The starting design was a nanobody modelled against oxaloacetate decarboxylase from Vibrio cholerae, where it sat on an acidic patch of strands and loops. Binding effects and structures were predicted computationally, without experimental measurements. Residues are numbered sequentially along each chain.

Target: MKVDGVVYDVEVGSQGQLTSVVPAGQKAAPKLAVATPTQGAEAVAAPLAGTIFKIQVEQGDEVAEGDVLIVLEAMKMETEIRAARSGVIQELHVKEGDSVRVGASLLSLA

Starting nanobody: QVQLVESGGGLVQAGGSLRLSCTASGRTSDIRQMAWFRQAPGKERDRVSAIDFILDDIWYHDSVKGRFTISRDNAKNTVYLQMNSLKPEDTAVYYCAARLLRSDGYSGARFYWGQGTQVTVSS

The predicted pose of the binder on its target:
């Protein structure tokens, strides 16, 4: 069952309050009642709307400032999304072919 | 495994030039990116320049743009860092780094590191 309001799916550990990080274009995911900050993690957001053309990294990859992480296609142009600092890829929030809006979280970096 | 050996470091006066070399051995056909990092005493290791062989992308940190040039040998086993107009602030241990392709075409998970070469710029 997939219900993204505060409708709990089966009560097998569903949780209520959110401080949620939600990628643009997704419904709010249910989150724990307690915020669980990831120390040092930083979301990398889409600077413009478009389609994910190519993803150059995966979870666990070590990256450095300037590395191309994702290539976004918008208006027939490719935009390289680069790392602003060194770190390790924590989560990917998108797949190649996804449409994203301005500000959508593409991945997190710690 | 990939092994990286840097050379070309040394002592040079401010305003001078050095050319660093990094030669890779081992699984060199799998190298996707080679890069130069540097670390001054008491500072973090920062990326200075990189060349991505798949994207044909060259990157420079702002502090070295216009002064440093990264290049490679046609054989793809050696990269160079030509460092011109050197300043005392460029004094650091310079490390070569490489990232390998995964079998599925994505970047490798980690950098492989050389042991570093000291560059000292005297005033």
């Amino acid at each position: 069952m997939k219900v993204d309001g505060v409708v709990y799916d089966v009560e097998v550990g569903s949780q209520g309050q959110l401080t949620s990080v939600v990628p643009a274009g997704q419904k709010a995911a249910p989150k724990l009642a307690v915020a669980t900050p990831t120390q040092g993690a930083e979301a990398v957001a889409a600077p413009l709307a478009g389609t994910i053309f190519k993803i150059q990294v995966e979870q666990g990859d070590e990256v450095a400032e300037g590395d191309v992480l994702i290539v976004l296609e918008a208006m027939k142009m490719e935009t390289e999304i680069r790392a602003a600092r060194s770190g390790v890829i924590q989560e990917l929030h998108v797949k190649e072919g996804d449409s994203v809006r301005v500000g959508a979280s593409l991945l997190s970096l710690a | 495994q990939v092994q990286l050996v840097e050379s070309g470091g040394g002592l040079v006066q401010a305003g001078g030039s050095l050319r660093l070399s990094c030669t890779a051995s081992g699984r060199t056909s799998d190298i996707r990116q080679m890069a130069w990092f540097r670390q001054a005493p008491g500072k973090e290791r920062d990326r200075v320049s990189a060349i991505d062989f798949i994207l044909d992308d060259i990157w420079y940190h702002d502090s070295v743009k216009g002064r440093f040039t990264i290049s490679r040998d046609n054989a793809k086993n050696t990269v160079y860092l030509q460092m011109n107009s050197l300043k005392p602030e460029d004094t650091a241990v310079y490390y070569c780094a490489a990232r390998l392709l995964r079998s599925d075409g994505y970047s490798g998970a980690r950098f492989y590191w050389g042991q570093g070469t000291q560059v000292t710029v005297s005033s």

The binder's R47, R99 and R102 formed salt bridges with the target's D67, E58 and D61, while its F37 and F111 lay against the target's A64. Below, substituted residues belong to the binder, and their contact partners to the target.

The first variant was L55->I + R110->E. L55 in CDR2 rested on Q56 and V68, and R110 in CDR3 grazed E62. The predicted loss was large, and no reliable pose emerged. Glutamate may have been repelled by E62, although the two effects could not be separated.

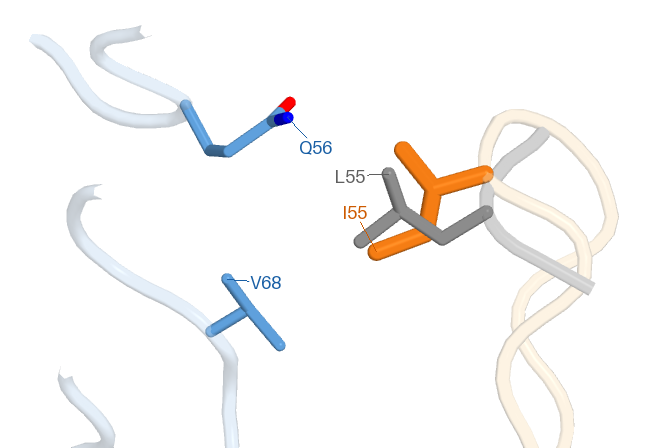
L55->I beside target Q56 and V68, with the old side chain gray, the new one orange and target residues blue. Throughout, dashed lines are the polar contacts of just the one model drawn; some don't hold up in repeat predictions, and the text doesn't count them.

In D30->S + R102->H, D30 in CDR1 had no persistent partner, while R102 in CDR3 paired with E58 and D61. This variant was expected to be a stronger binder and became the best design so far. H102 lay against both acids and hydrogen-bonded to D61. S30 made no lasting contact, but removing a negative charge may have suited the acidic surface.

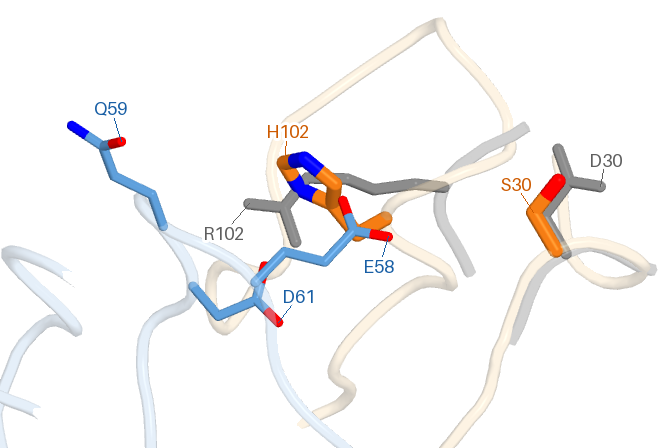
R102->H + D30->S with target E58, Q59 and D61, the old binder overlaid on the new pose.

Q33->R + W59->T replaced a CDR1 hydrogen bond donor to D67 and a CDR2 ring covering E65 and G66. The modelled interaction became much weaker, with no dependable placement. Threonine was probably too small to cover that loop, and arginine may have crowded D67.

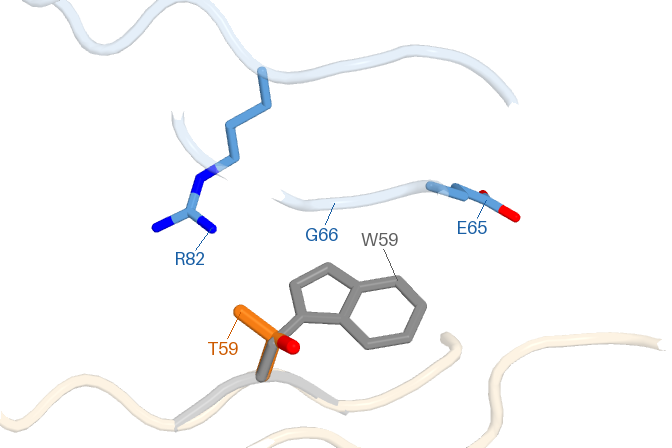
W59->T near target E65, G66 and R82, superposed on the earlier pose.

L55->A + R110->Q altered the residues lying against Q56 and V68, and against E62, respectively. The predicted effect was strongly negative, and the pose was uncertain. Reduced hydrophobic contact or the missing positive charge could have been responsible.

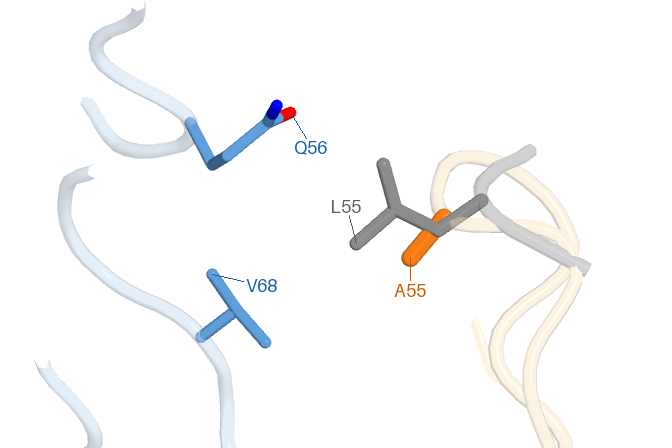
L55->A near target Q56 and V68, superposed on the earlier pose.

Next came D57->E + F111->R. D57 in CDR2 formed a salt bridge with R82, and F111 in CDR3 lay across E62, V63 and A64, its backbone hydrogen-bonded to E62. The pair was predicted to be highly deleterious and could not be placed reliably. Glutamate kept the charge but lengthened the reach, while arginine probably fitted the ring's site poorly.

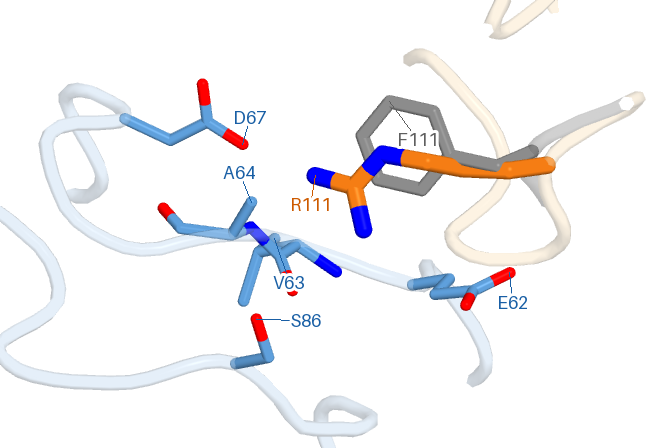
F111->R with target E62, V63, A64, D67 and S86, superposed on the earlier pose.

R32->K + F111->L changed the same ring and the CDR1 arginine that hydrogen-bonded to Q56. A much weaker binder was expected, and no pose was established. Although charge and hydrophobicity were preserved, arginine's reach or phenylalanine's flat face may have mattered.

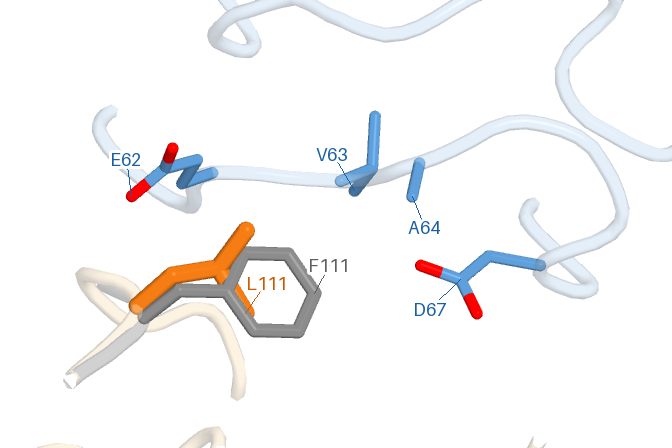
F111->L with target E62, V63, A64 and D67, superposed on the earlier pose.

R32->Y + D57->F put aromatic rings in place of the partners of Q56 and R82. A large predicted loss followed, without a trustworthy pose. Phenylalanine cannot form a salt bridge, and tyrosine may not have reproduced the hydrogen bond.

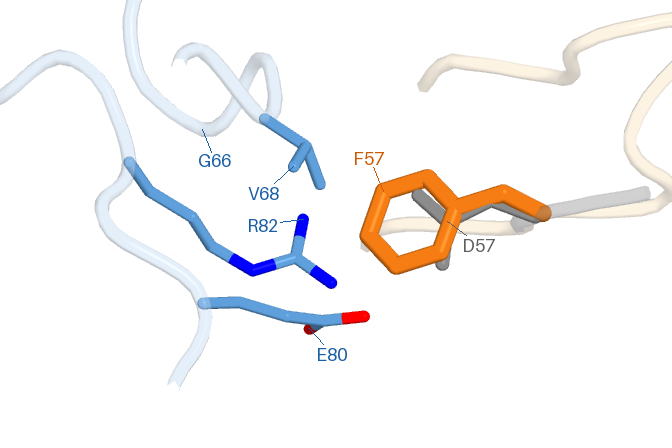
D57->F with target G66, V68, E80 and R82, superposed on the earlier pose.

R99->E + R110->Q concerned the CDR3 arginines that paired with D67 and leaned on E62. The modelled interaction weakened sharply, leaving the placement unresolved. Removing positive charges and adding an acid near D67 plausibly introduced repulsion.

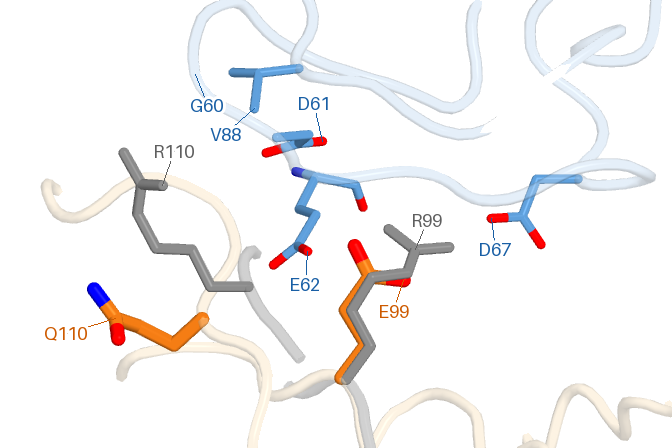
R99->E + R110->Q with target G60, D61, E62, D67 and V88, superposed on the earlier pose.

D57->I + F111->M revisited the R82 salt bridge and the ring over E62 to A64. The predicted effect was strongly negative, again without a reliable pose. Isoleucine offered R82 no charge, and flexible methionine may have been a poor stand-in for a rigid ring.

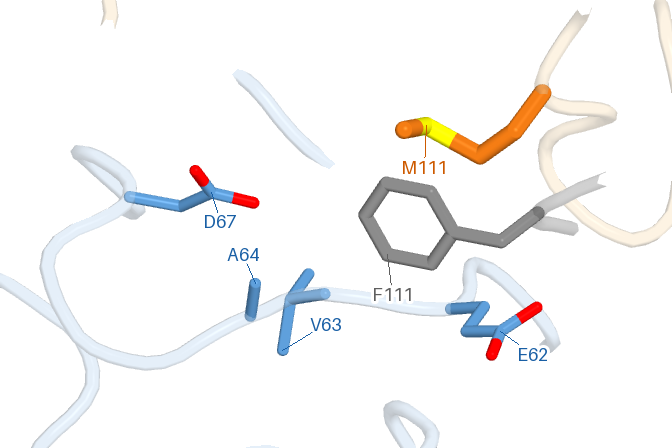
F111->M with target E62, V63, A64 and D67.

In R99->K + F111->H, the original residues bridged to D67 and covered E62 to A64. This variant was expected to be a far weaker binder, and its position remained uncertain. Lysine retained the charge, so the smaller, more polar ring was a plausible cause.

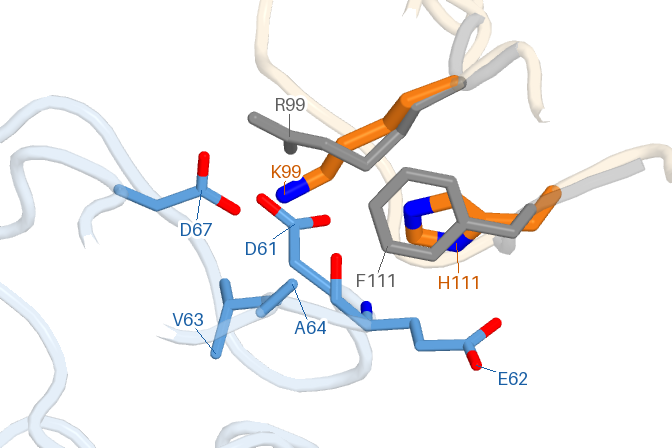
F111->H + R99->K with target D61, E62, V63, A64 and D67, superposed on the earlier pose.

R99->K + H102->R changed the D67 partner together with the histidine lying against E58 and D61. The predicted gain was large, making this the best design so far. K99 hydrogen-bonded to the backbone of E62 in place of the D67 bridge, and R102 restored the salt bridges with E58 and D61. The binder's Y106 also settled against E58, and its S107 made a backbone hydrogen bond with Q56. Charge pairing and a reseated CDR3 may both have contributed. Lysine's tolerance here pointed further toward H111 as the preceding variant's problem.

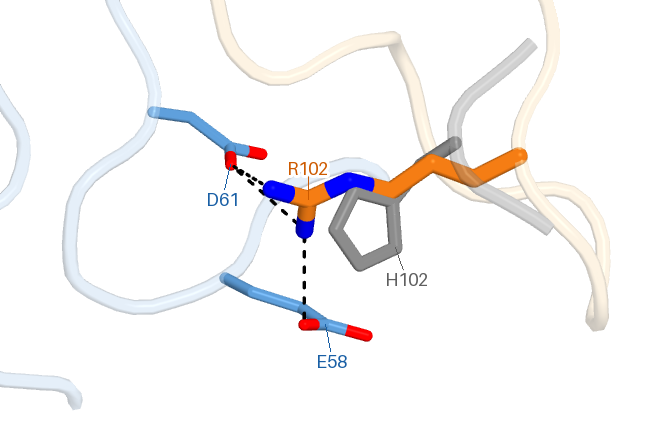
H102->R with target E58 and D61, the old binder overlaid on the new pose.

L55->I + Y106->D replaced residues now resting on V68 and E58, respectively. The pair was predicted to be beneficial and was carried forward. I55 kept the V68 contact, whereas D106 had no persistent partner. The binder's A109 gained packing and a backbone hydrogen bond with D61, while its S107 lost the bond to Q56. A shift in CDR3 may explain the gain, though neither substitution was isolated. The result also suggested that E110, rather than I55, had harmed the first variant.

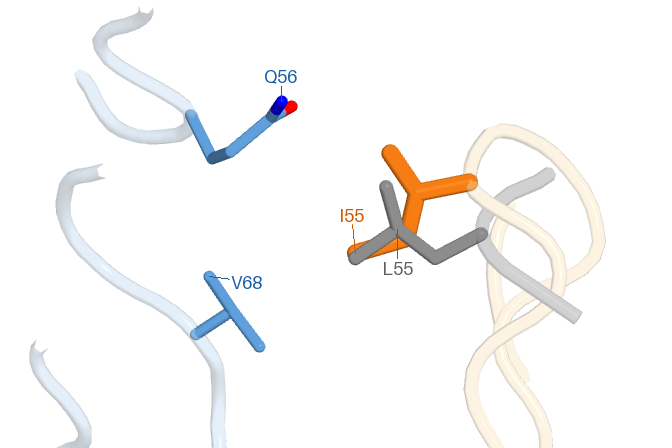
L55->I with target Q56 and V68.

R32->Q + A109->Y changed the Q56 partner and the CDR3 alanine that sat against D61, its backbone bonded to D61 and E62. The modelled interaction became much weaker, and no credible pose was found. Tyrosine may have been too bulky for this close approach, or glutamine too short to replace arginine.

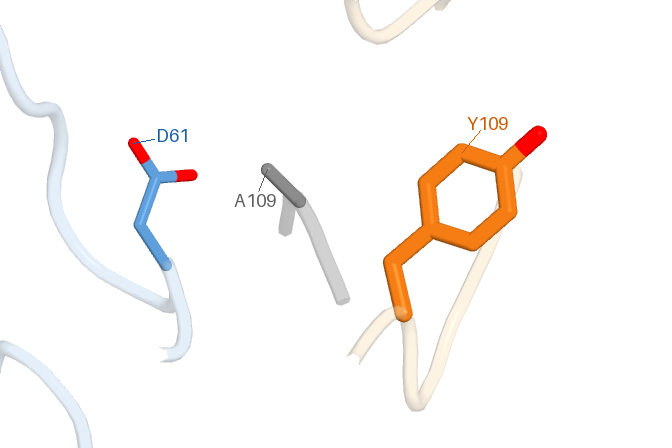
A109->Y beside target D61, superposed on the earlier pose.

In S107->K + F111->H, the CDR3 serine only brushed Q59 and G60, while the phenylalanine spanned E62 to A64. The predicted loss was large. K107 found no lasting partner, and H111 retained only its packing on E62. The binder's R110 gained a salt bridge with D61, but its F37 left A64 and its A109 left D61. Histidine apparently failed to hold the hydrophobic centre together.

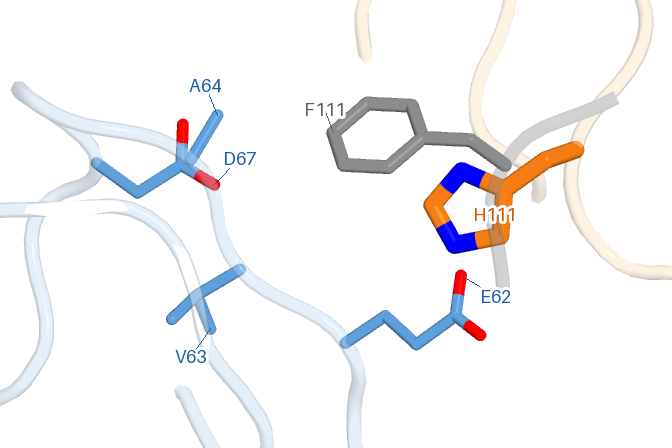
F111->H with target E62, V63, A64 and D67.

D57->L + S107->D altered the same serine and the aspartate that paired with R82 close to the like-charged E80. The combination was predicted to be strongly deleterious. L57 merely skimmed V68, E80 and R82, and D107 made no sustained contact. The salt bridge probably outweighed any repulsion from E80, although the added acid at 107 may also have hurt.

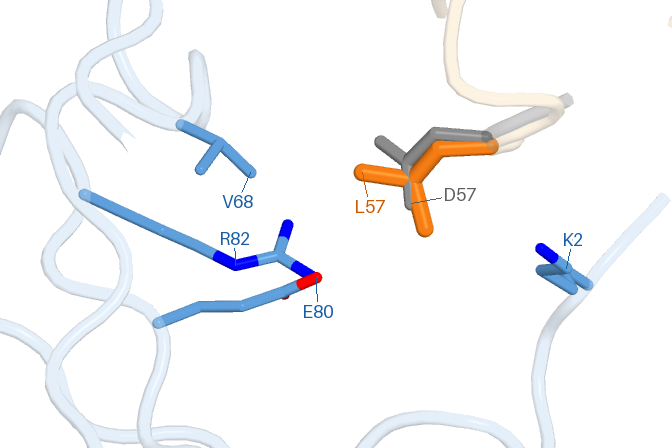
D57->L with target K2, V68, E80 and R82, the old binder overlaid on the new pose.

R32->Y + I55->L replaced the hydrogen bond donor to Q56 and the residue resting on V68. A much weaker binder was expected. Y32 had no stable partner, while L55 touched both Q56 and V68. Since leucine had served in earlier well-placed designs, losing R32 was the likelier cause.

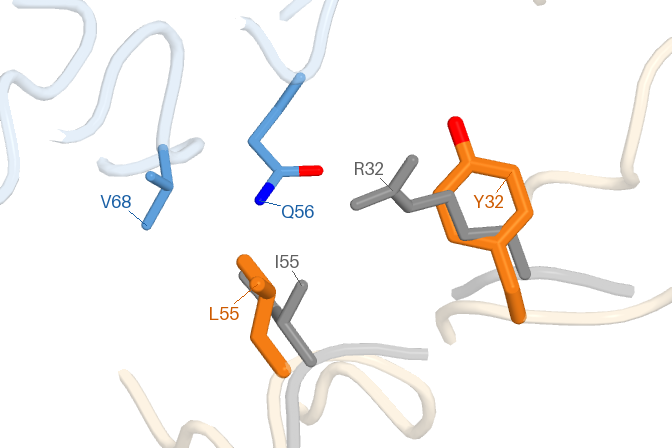
I55->L + R32->Y with target Q56 and V68.

The best design overall carried D30->S + L55->I + R99->K + Y106->D, with R102 restored. It was expected to be a much stronger binder than the starting design, and its interface was modelled with confidence. In that model, K99 reached both D67 and the backbone of E62.

Final nanobody: QVQLVESGGGLVQAGGSLRLSCTASGRTSSIRQMAWFRQAPGKERDRVSAIDFIIDDIWYHDSVKGRFTISRDNAKNTVYLQMNSLKPEDTAVYYCAAKLLRSDGDSGARFYWGQGTQVTVSS

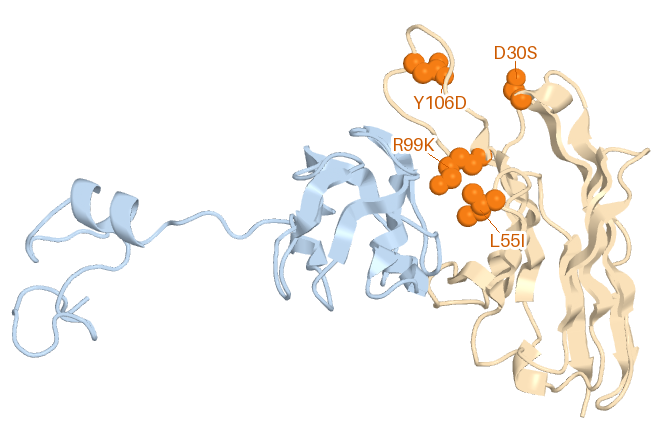
The whole final complex, with the target pale blue, the binder pale orange and side chains differing from the start as orange spheres.

The predictions favored a binder that met the target's acids with positive charge: R47 and K99 at D67, R102 at E58 and D61, and R110 beside E62. They also favored an aspartate at 57 for the target's R82, and hydrogen bonds from R32 to its Q56 and from Q33 to its D67. The preferred packing came from F111 and F37 around the target's A64, W59 over its E65 and G66, and isoleucine or leucine at 55 on its V68, with a small residue at 109 letting the backbone approach D61 and E62. Because substitutions were paired, individual contributions remained inferences. With that caveat, the predictions argued against acids at 99 or 110, bulk at 109, and replacing R32, D57 or F111, even with chemically similar residues.